Side-chain swaps in an antibody Fv against a B5 domain-containing protein

The site on this B5 domain-containing protein is a chemically awkward one: a set of beta strands and neighboring loops where lysines and arginines mingle with a few acidic, aliphatic and aromatic side chains. An antibody has to cover that surface while making up for the water it strips from each polar group.

Target sequence: MHKLPSITPQKVIRILERKGFVVDRAKGSHRIYYHSKGGRRVVIPYHRKDLPKGTLMEILKQASIDKEELVKLL

Starting Fv: VH: EVQLVQSGAEVKKPGSSVKVSCKASGGSFSDVEISWVRQAPGQGLEWMGGIDTPDGTANYAQKFQGRVTITADESTSTAYMELSSLRSEDTAVYYCARYAIKKNSPPIWGQGTLVTVSS VL: NFMLTQPHSVSESPGKTVTISCTRSSGDSYVRTVYWYQQRPGSAPTTVIYRNSKRASGVPDRFSGSIDSSSNSASLTISGLKTEDEADYYCQSFDLSTKTKVFGGGTKLTVL

Predicted starting complex, target first:
Amino acid sequence: MHKLPSITPQKVIRILERKGFVVDRAKGSHRIYYHSKGGRRVVIPYHRKDLPKGTLMEILKQASIDKEELVKLL
Amino acid sequence: EVQLVQSGAEVKKPGSSVKVSCKASGGSFSDVEISWVRQAPGQGLEWMGGIDTPDGTANYAQKFQGRVTITADESTSTAYMELSSLRSEDTAVYYCARYAIKKNSPPIWGQGTLVTVSS
Amino acid sequence: NFMLTQPHSVSESPGKTVTISCTRSSGDSYVRTVYWYQQRPGSAPTTVIYRNSKRASGVPDRFSGSIDSSSNSASLTISGLKTEDEADYYCQSFDLSTKTKVFGGGTKLTVL
């Protein structure tokens, strides 16, 4: 139903944190987040520009967040 | 079961260099970080630096920048730490530790390598 | 560029509960993930808690880890203390700005 939005890594990080993800480390230009309960891992680039759509799709897949849920949490 | 096996104890003179190896057995170096941590007699743990595999990116504690070089050879699953311009204060047990980047697993520590610097 | 402060020593009787604190100095709020290591005399460190609260394989469930973000601290709690728990304990976190690891100064646990 909804198109994948254009959003920055910082906005995605806020959503991840609300979903229970905690940053574990930085590696290069990326940050590694880890879900506190299930151990699910998410890797996210850390910069100020909008994420490429393919990259955003991969992040959502890793986090088990669908497009509808993402839009609700924006 | 992954184990880290380090090279044996060394006795060194001031001004020389030492190179300690850390070999992973029963596992791979894919998508790990290998840290080097030392412990002087009666002291706590001190992080020296680490290397990400397979890309070979290394980061160092400021105190050791310019004296320490950390490398990894993924084909042999072995990391190396070289410390130059040795002083008596560098006498310590040197540990490697393997941090998984992708897996949800605890860090694994090597057995330690005693390096003694004496004239 | 932060420090992790631990008490130098703690002691408690067998069967009791001890909590070892790990307080981060002010400044960097990027890293909240804490690791806990046990080191018995003459031995290499071993991991007891990783990623705040997960026990490493073989670690008894009387060991637990927690985070208190309001006080910028982590805690290792050991209940039902046994004499075998007597060791040095270190916390460790990651500095996102420098991409370096930071260790606490260590806590000597004595079981009387």

Numbering runs sequentially along each chain, not by an antibody scheme. Antibody residues are marked heavy or light, and unmarked residues belong to the target. All structures here are computed, and every outcome comes from assessing a predicted interface, not from a measurement.

The first mutant is light F94Y in CDR-L3, where the phenylalanine rests against R25 and A26. All told, this variant is predicted to bind much more strongly than the start, and it becomes the current lead. Tyrosine keeps that packing and adds a hydrogen bond to the A26 backbone, while heavy I101 comes into contact with R25. The added hydroxyl probably anchors a ring that is already well placed.

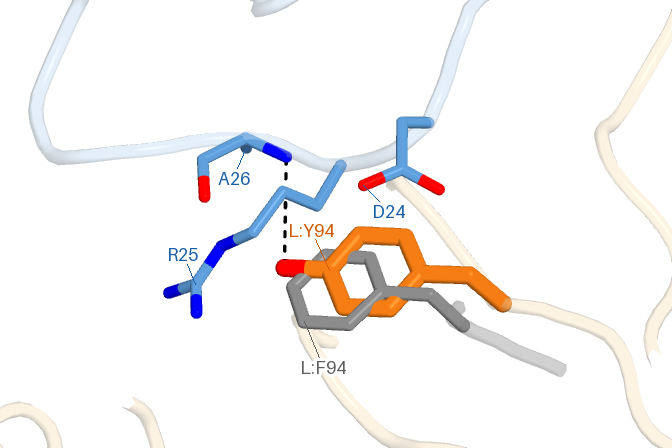
Light F94Y is shown with the old side chain in gray, the new one in orange, and target D24, R25 and A26 in blue. Here and below, any dashes link polar atoms that lie close in one sampled model; the description keeps to bonds found in a majority of the models.

Light T33A changes a CDR-L1 threonine that hydrogen bonds to the V23 backbone through both its side chain and its main chain. With this swap, the modelled complex seems more tightly bound, so the alanine is carried forward. It keeps the main-chain bond and lies against D24, while light V31 gains its own backbone pairing with V23 and light R32 settles against that residue. A smaller side chain likely lets the loop sit closer along the target strand.

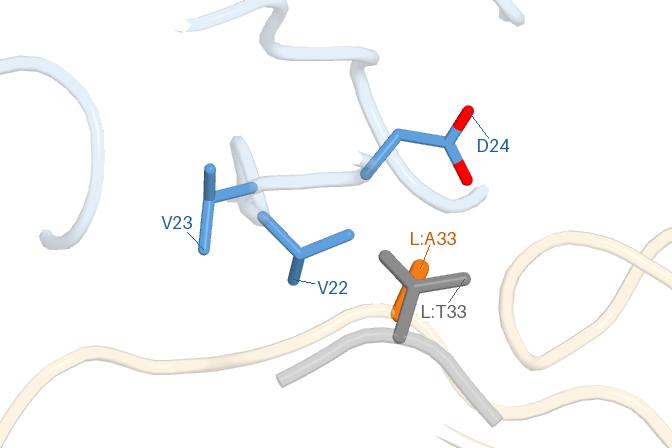
Light T33A is shown beside target V22, V23 and D24.

In light L96F, the residue replaced is a CDR-L3 leucine touching V23 and R31. Following the swap, the complex is predicted to be far less stable, and leucine stays. Phenylalanine reaches R25 and A26 as well, but light Y94 loses its bond to A26 and light Y30 no longer leans on R31. The bulkier ring seems to win its contacts at its neighbors' expense.

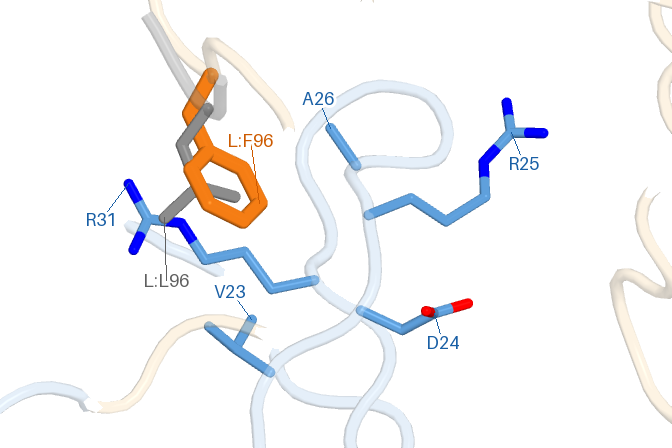
Light L96F is shown with target V23, D24, R25, A26 and R31.

Light Y94F takes the hydroxyl off the tyrosine that covers R25 and A26 and bonds to the A26 backbone. The computed effect on binding is strongly detrimental, so the current lead stands. Phenylalanine spreads along V23 through A26 but cannot make the hydrogen bond. As in the forward swap, that polar anchor appears to be worth more than broader packing.

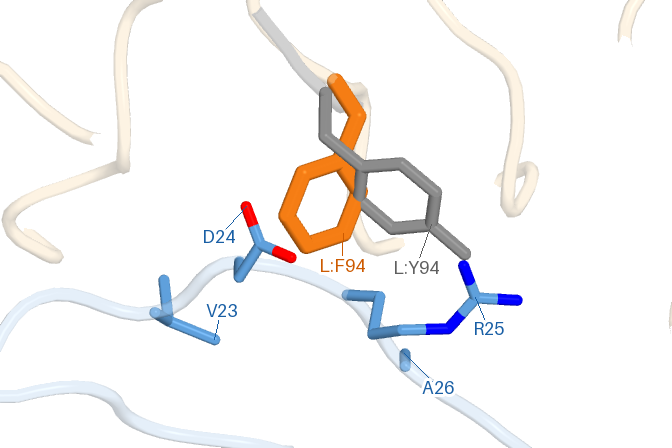
Light Y94F is shown along target V23, D24, R25 and A26.

The next mutant combines light Y30G and light V31I in CDR-L1. The tyrosine contacts I13, R31 and Y46 and hydrogen bonds to Y46, while the valine touches V22 and pairs with the V23 backbone. All told, the variant is expected to bind more weakly, and neither swap is kept. Neither new residue holds a steady contact, and light A33 loses its pairing with V23. The loop apparently loosens, though the blame cannot be divided between the swaps.

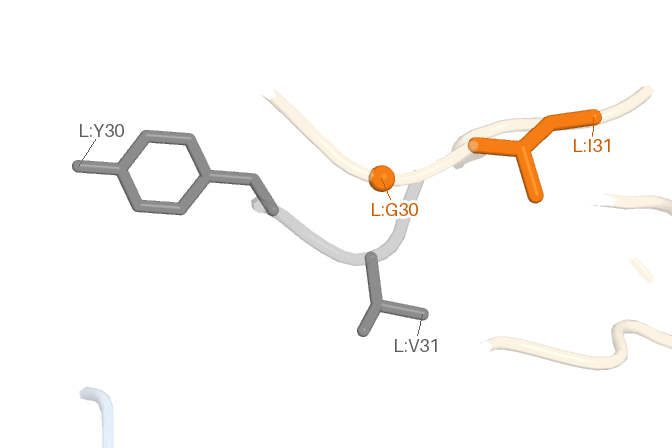
Light Y30G and light V31I are shown with the old binder laid onto the new pose, where no target residue is close enough to draw.

Heavy D55T replaces a CDR-H2 aspartate that forms a salt bridge with K27. With threonine there, the complex seems much more loosely bound in the prediction, and the aspartate is retained. The mutant cannot be placed reliably on the target, so its contacts are unknown. Losing a countercharge for this basic surface is a plausible cause.

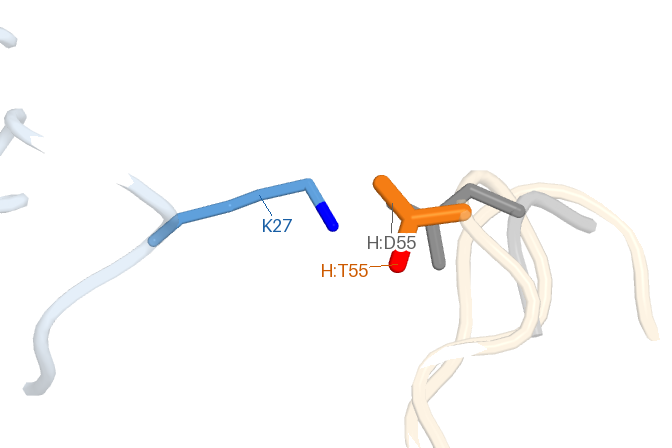
Heavy D55T is shown near target K27, with the variant laid onto the earlier design's pose.

Light Y94Q puts a flexible amide in place of the ring that lies over R25 and bonds to A26. Following this swap, the modelled complex is much less stable, leaving the current lead unchanged. Glutamine touches R25 but gives up both the packing and the bond at A26, and a new salt bridge from heavy E33 to R25 does not compensate. Polarity without tyrosine's shape and reach seems insufficient.

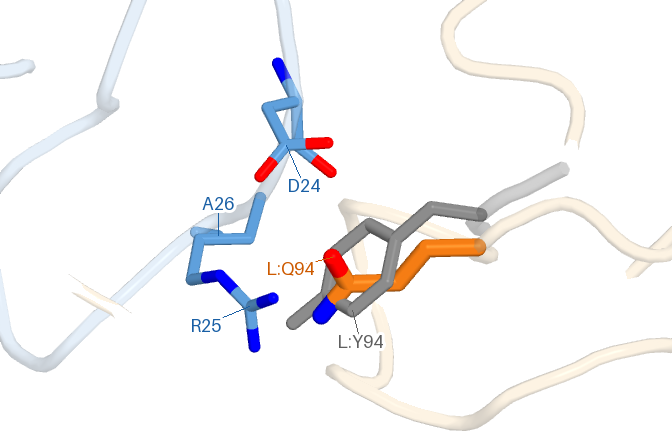
Light Y94Q is shown with target D24, R25 and A26.

Light L96D puts a carboxylate where leucine meets V23 and R31. The predicted effect on binding is severely detrimental, and the swap is dropped. No trustworthy pose emerges to explain it. Despite the nearby arginines, this spot probably needs nonpolar contact, and aspartate would be costly to dehydrate against a valine.

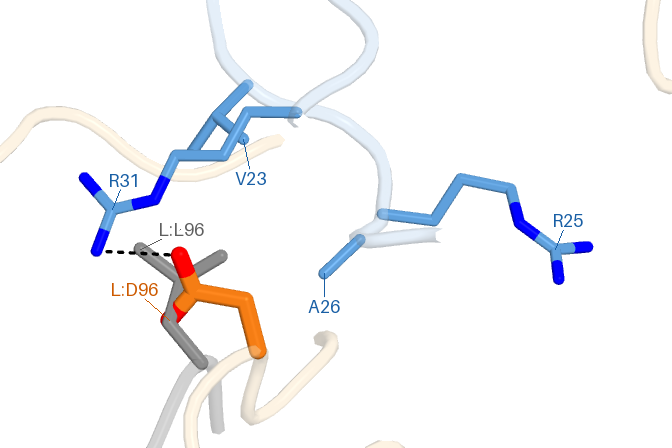
Light L96D is shown among target V23, R25, A26 and R31.

Light A33Y changes the alanine that pairs with the V23 backbone and touches D24. All told, this variant is predicted to bind far more weakly, so alanine remains. Its placement on the target is uncertain, but the order of alanine, then threonine, then tyrosine suggests there is little room where the two backbones meet.

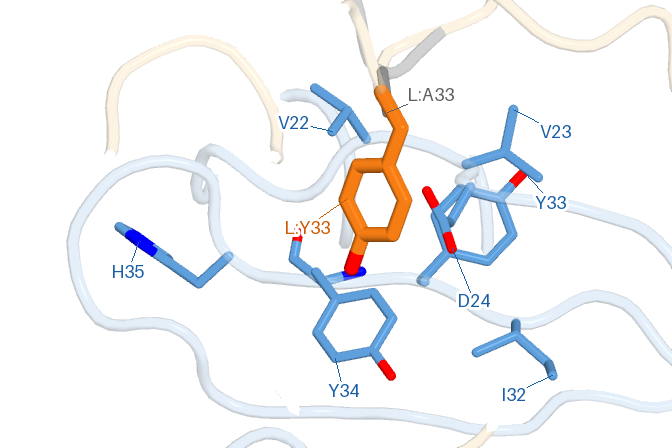
Light A33Y is laid onto the earlier design's pose, beside target V22 to D24 and I32 to H35.

Light Y94H substitutes imidazole for the phenol that contacts R25 and A26 and bonds to the latter's backbone. With histidine, the computed complex seems more loosely bound, and tyrosine is kept. Histidine touches only R25, and heavy E33 again picks up a salt bridge there. The penalty is milder than for glutamine or phenylalanine, perhaps because histidine is both aromatic and polar, but it appears too short to reach the A26 backbone.

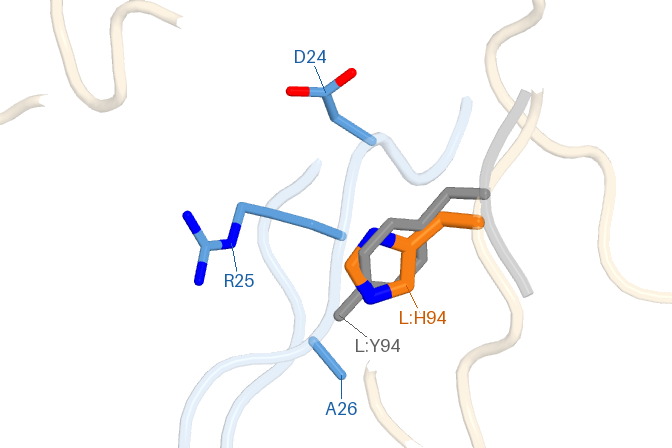
Light Y94H is shown next to target D24, R25 and A26.

Heavy K102Y and light Y35R come as a pair. The CDR-H3 lysine lies against R41 and bonds to Y34 through its backbone, while the CDR-L1 tyrosine hydrogen bonds to D24. Following both swaps, the complex is predicted to be more stable, and this mutant becomes the current lead. Heavy Y102 packs against I32 and R41, with its backbone bonding to Y34 and R41. Light R35 forms a salt bridge with D24 as light R51 gives one up, and heavy N104 gains hydrogen bonds to D24 and Y34. Removing a positive charge beside R41 and adding one beside D24 both make chemical sense, but neither swap can be credited alone.

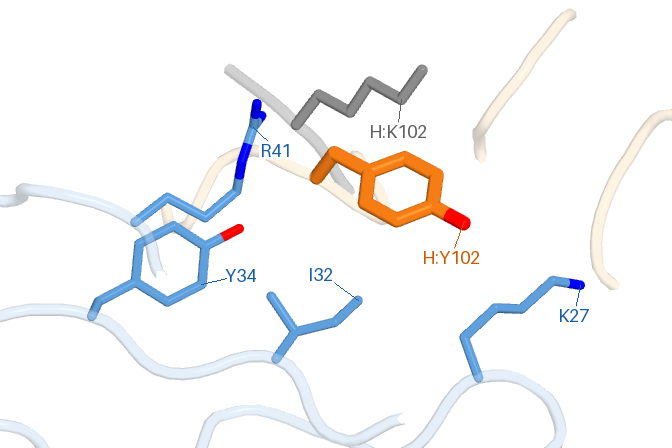
Heavy K102Y is shown with target K27, I32, Y34 and R41.

Heavy N104W replaces the CDR-H3 asparagine that now touches D24 and Y34, bonding to the first by its side chain and the second by its backbone. The modelled effect on binding is unfavorable, and asparagine stays. Tryptophan lies across Y34, K37, G38 and G39 without either bond, and light R51 loses its bonds to the H35 and S36 backbone. The large ring likely disrupts a polar network that its packing cannot replace.

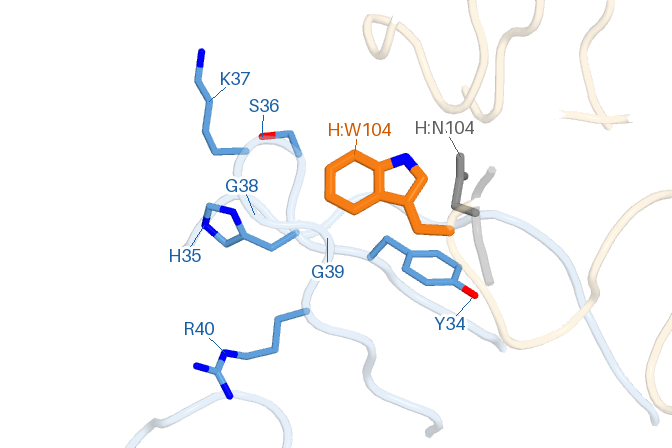
Heavy N104W is shown against the target stretch from Y34 to R40.

Light N52M alters a CDR-L2 asparagine that only grazes V22 and S36. All told, the variant is expected to bind more weakly, and it is set aside. Methionine makes fuller contact with both, and light R51 regains its salt bridge with D24, but heavy N104 loses its hydrogen bonds and light Y30 its packing against Y46. Filling this space may shift the fit elsewhere.

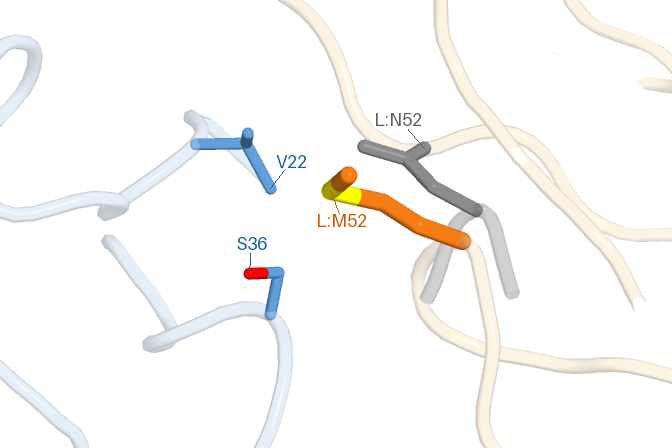
Light N52M is shown beside target V22 and S36.

Another mutant joins light Y30V with light R51Y. The tyrosine rests on I13, R31 and Y46 and bonds to the latter two, while the CDR-L2 arginine lies along Y34, S36 and G39 and bonds to the backbone of H35, S36 and K37. With these swaps, the predicted complex seems more loosely bound, and the current lead holds. Valine merely brushes V23. The new tyrosine contacts V22, Y34 and S36 and bonds to the V22 and Y34 backbone, but heavy Y102 and heavy N104 lose hydrogen bonds. Either swap, or both, could be responsible.

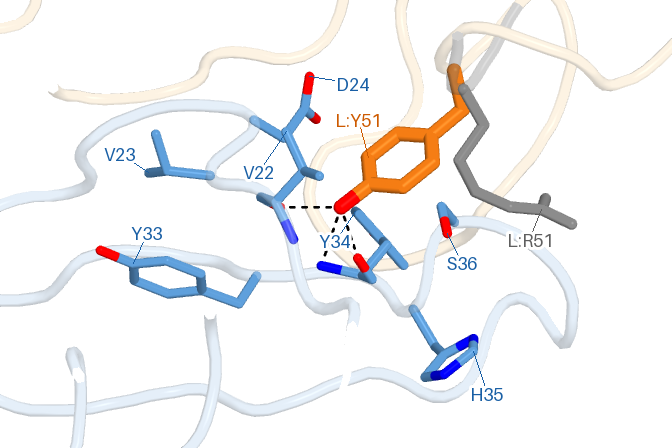
Light R51Y is shown with target V22 to D24 and Y33 to S36.

Light N52G removes the side chain that skims V22 and S36. Following the swap, the computed complex is less stable, so glycine is not adopted. It retains only a faint contact with S36, heavy N104 again loses its bonds to D24 and Y34, and light R51 loses its bond to H35. Since shrinking this residue also hurts, the asparagine may be helping to shape the loop.

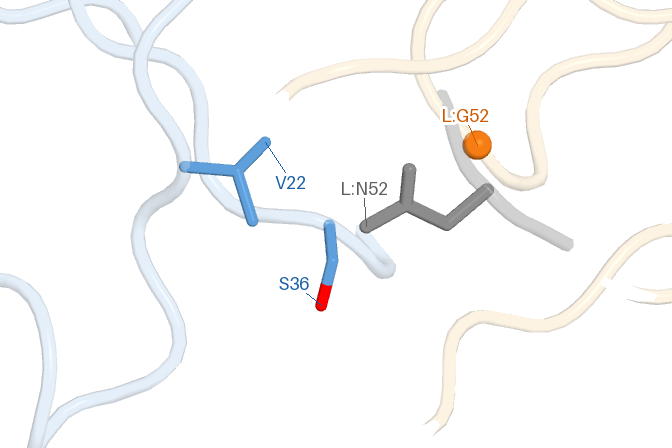
Light N52G is shown near target V22 and S36.

Light N52F puts an aromatic ring at that same glancing contact with V22 and S36. The predicted effect on binding is detrimental, and asparagine is retained. Phenylalanine packs against both residues, with the same losses at heavy N104 and light Y30 that methionine causes. An indirect effect on how the Fv sits would fit all three swaps, though the local contacts do not reveal the mechanism.

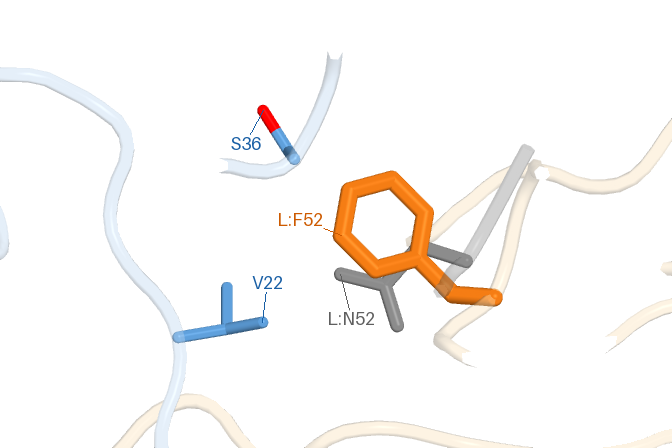
Light N52F is shown with target V22 and S36.

Heavy Y102D replaces the tyrosine that lies against I32 and R41 and bonds through its backbone to Y34 and R41. All told, this variant is modelled to bind more weakly, and the tyrosine stays. Aspartate hardly reaches Y34 or R41 and forms no salt bridge, while heavy N104 loses its bond to D24. Reach and packing surface seem to matter more here than opposite charge.

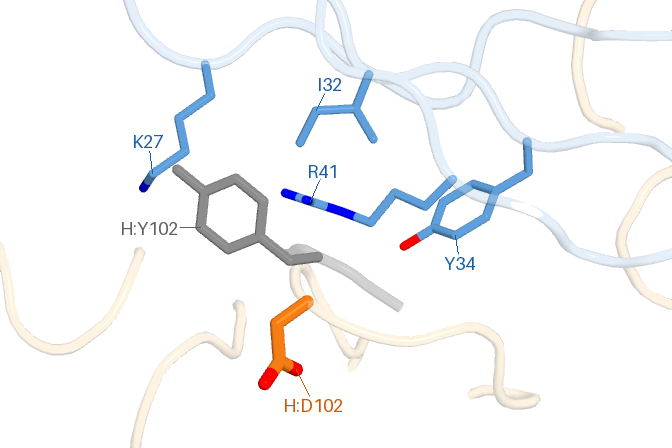
Heavy Y102D is shown among target K27, I32, Y34 and R41.

The best design overall carries light F94Y, light T33A, light Y35R and heavy K102Y. It is predicted to bind far better than the start, and its interface is modelled with confidence.

Its sequence: VH: EVQLVQSGAEVKKPGSSVKVSCKASGGSFSDVEISWVRQAPGQGLEWMGGIDTPDGTANYAQKFQGRVTITADESTSTAYMELSSLRSEDTAVYYCARYAIYKNSPPIWGQGTLVTVSS VL: NFMLTQPHSVSESPGKTVTISCTRSSGDSYVRAVRWYQQRPGSAPTTVIYRNSKRASGVPDRFSGSIDSSSNSASLTISGLKTEDEADYYCQSYDLSTKTKVFGGGTKLTVL

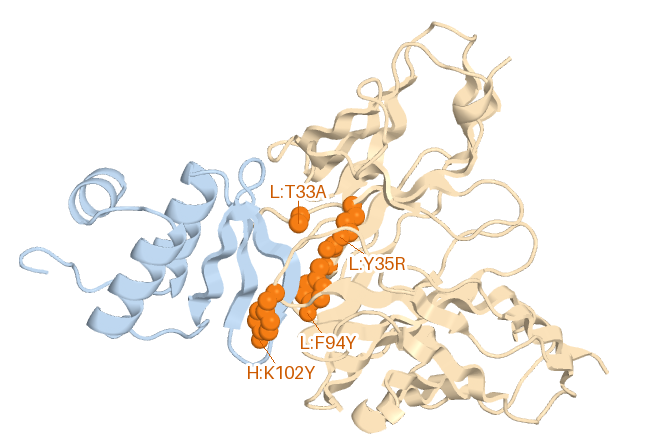
The whole final complex is shown with the target in pale blue, the binder in pale orange, and the side chains that differ from the start as orange spheres.

For this target, the predictions favor a binder that engages the backbone from V23 to A26. That means tyrosine at light 94 to pack and hydrogen bond at once, a small residue at light 33 so CDR-L1 can pair with V23, and leucine at light 96 for moderately sized nonpolar contact. They also favor keeping light Y30, light V31 and light R51, though these are only changed in paired swaps.

Around that core, the predictions favor specific partners: aspartate at heavy 55 for K27, and arginine at light 35 for D24 in combination with tyrosine at heavy 102 against I32 and R41. Asparagine is preferred at heavy 104, where it bonds to D24 and Y34, and at light 52, where it hardly meets the target. They disfavor added bulk at light 33, light 52, light 96 or heavy 104, glycine at light 52, aspartate in place of the packing residues at light 96 or heavy 102, and extra contact area bought by breaking well-placed hydrogen bonds.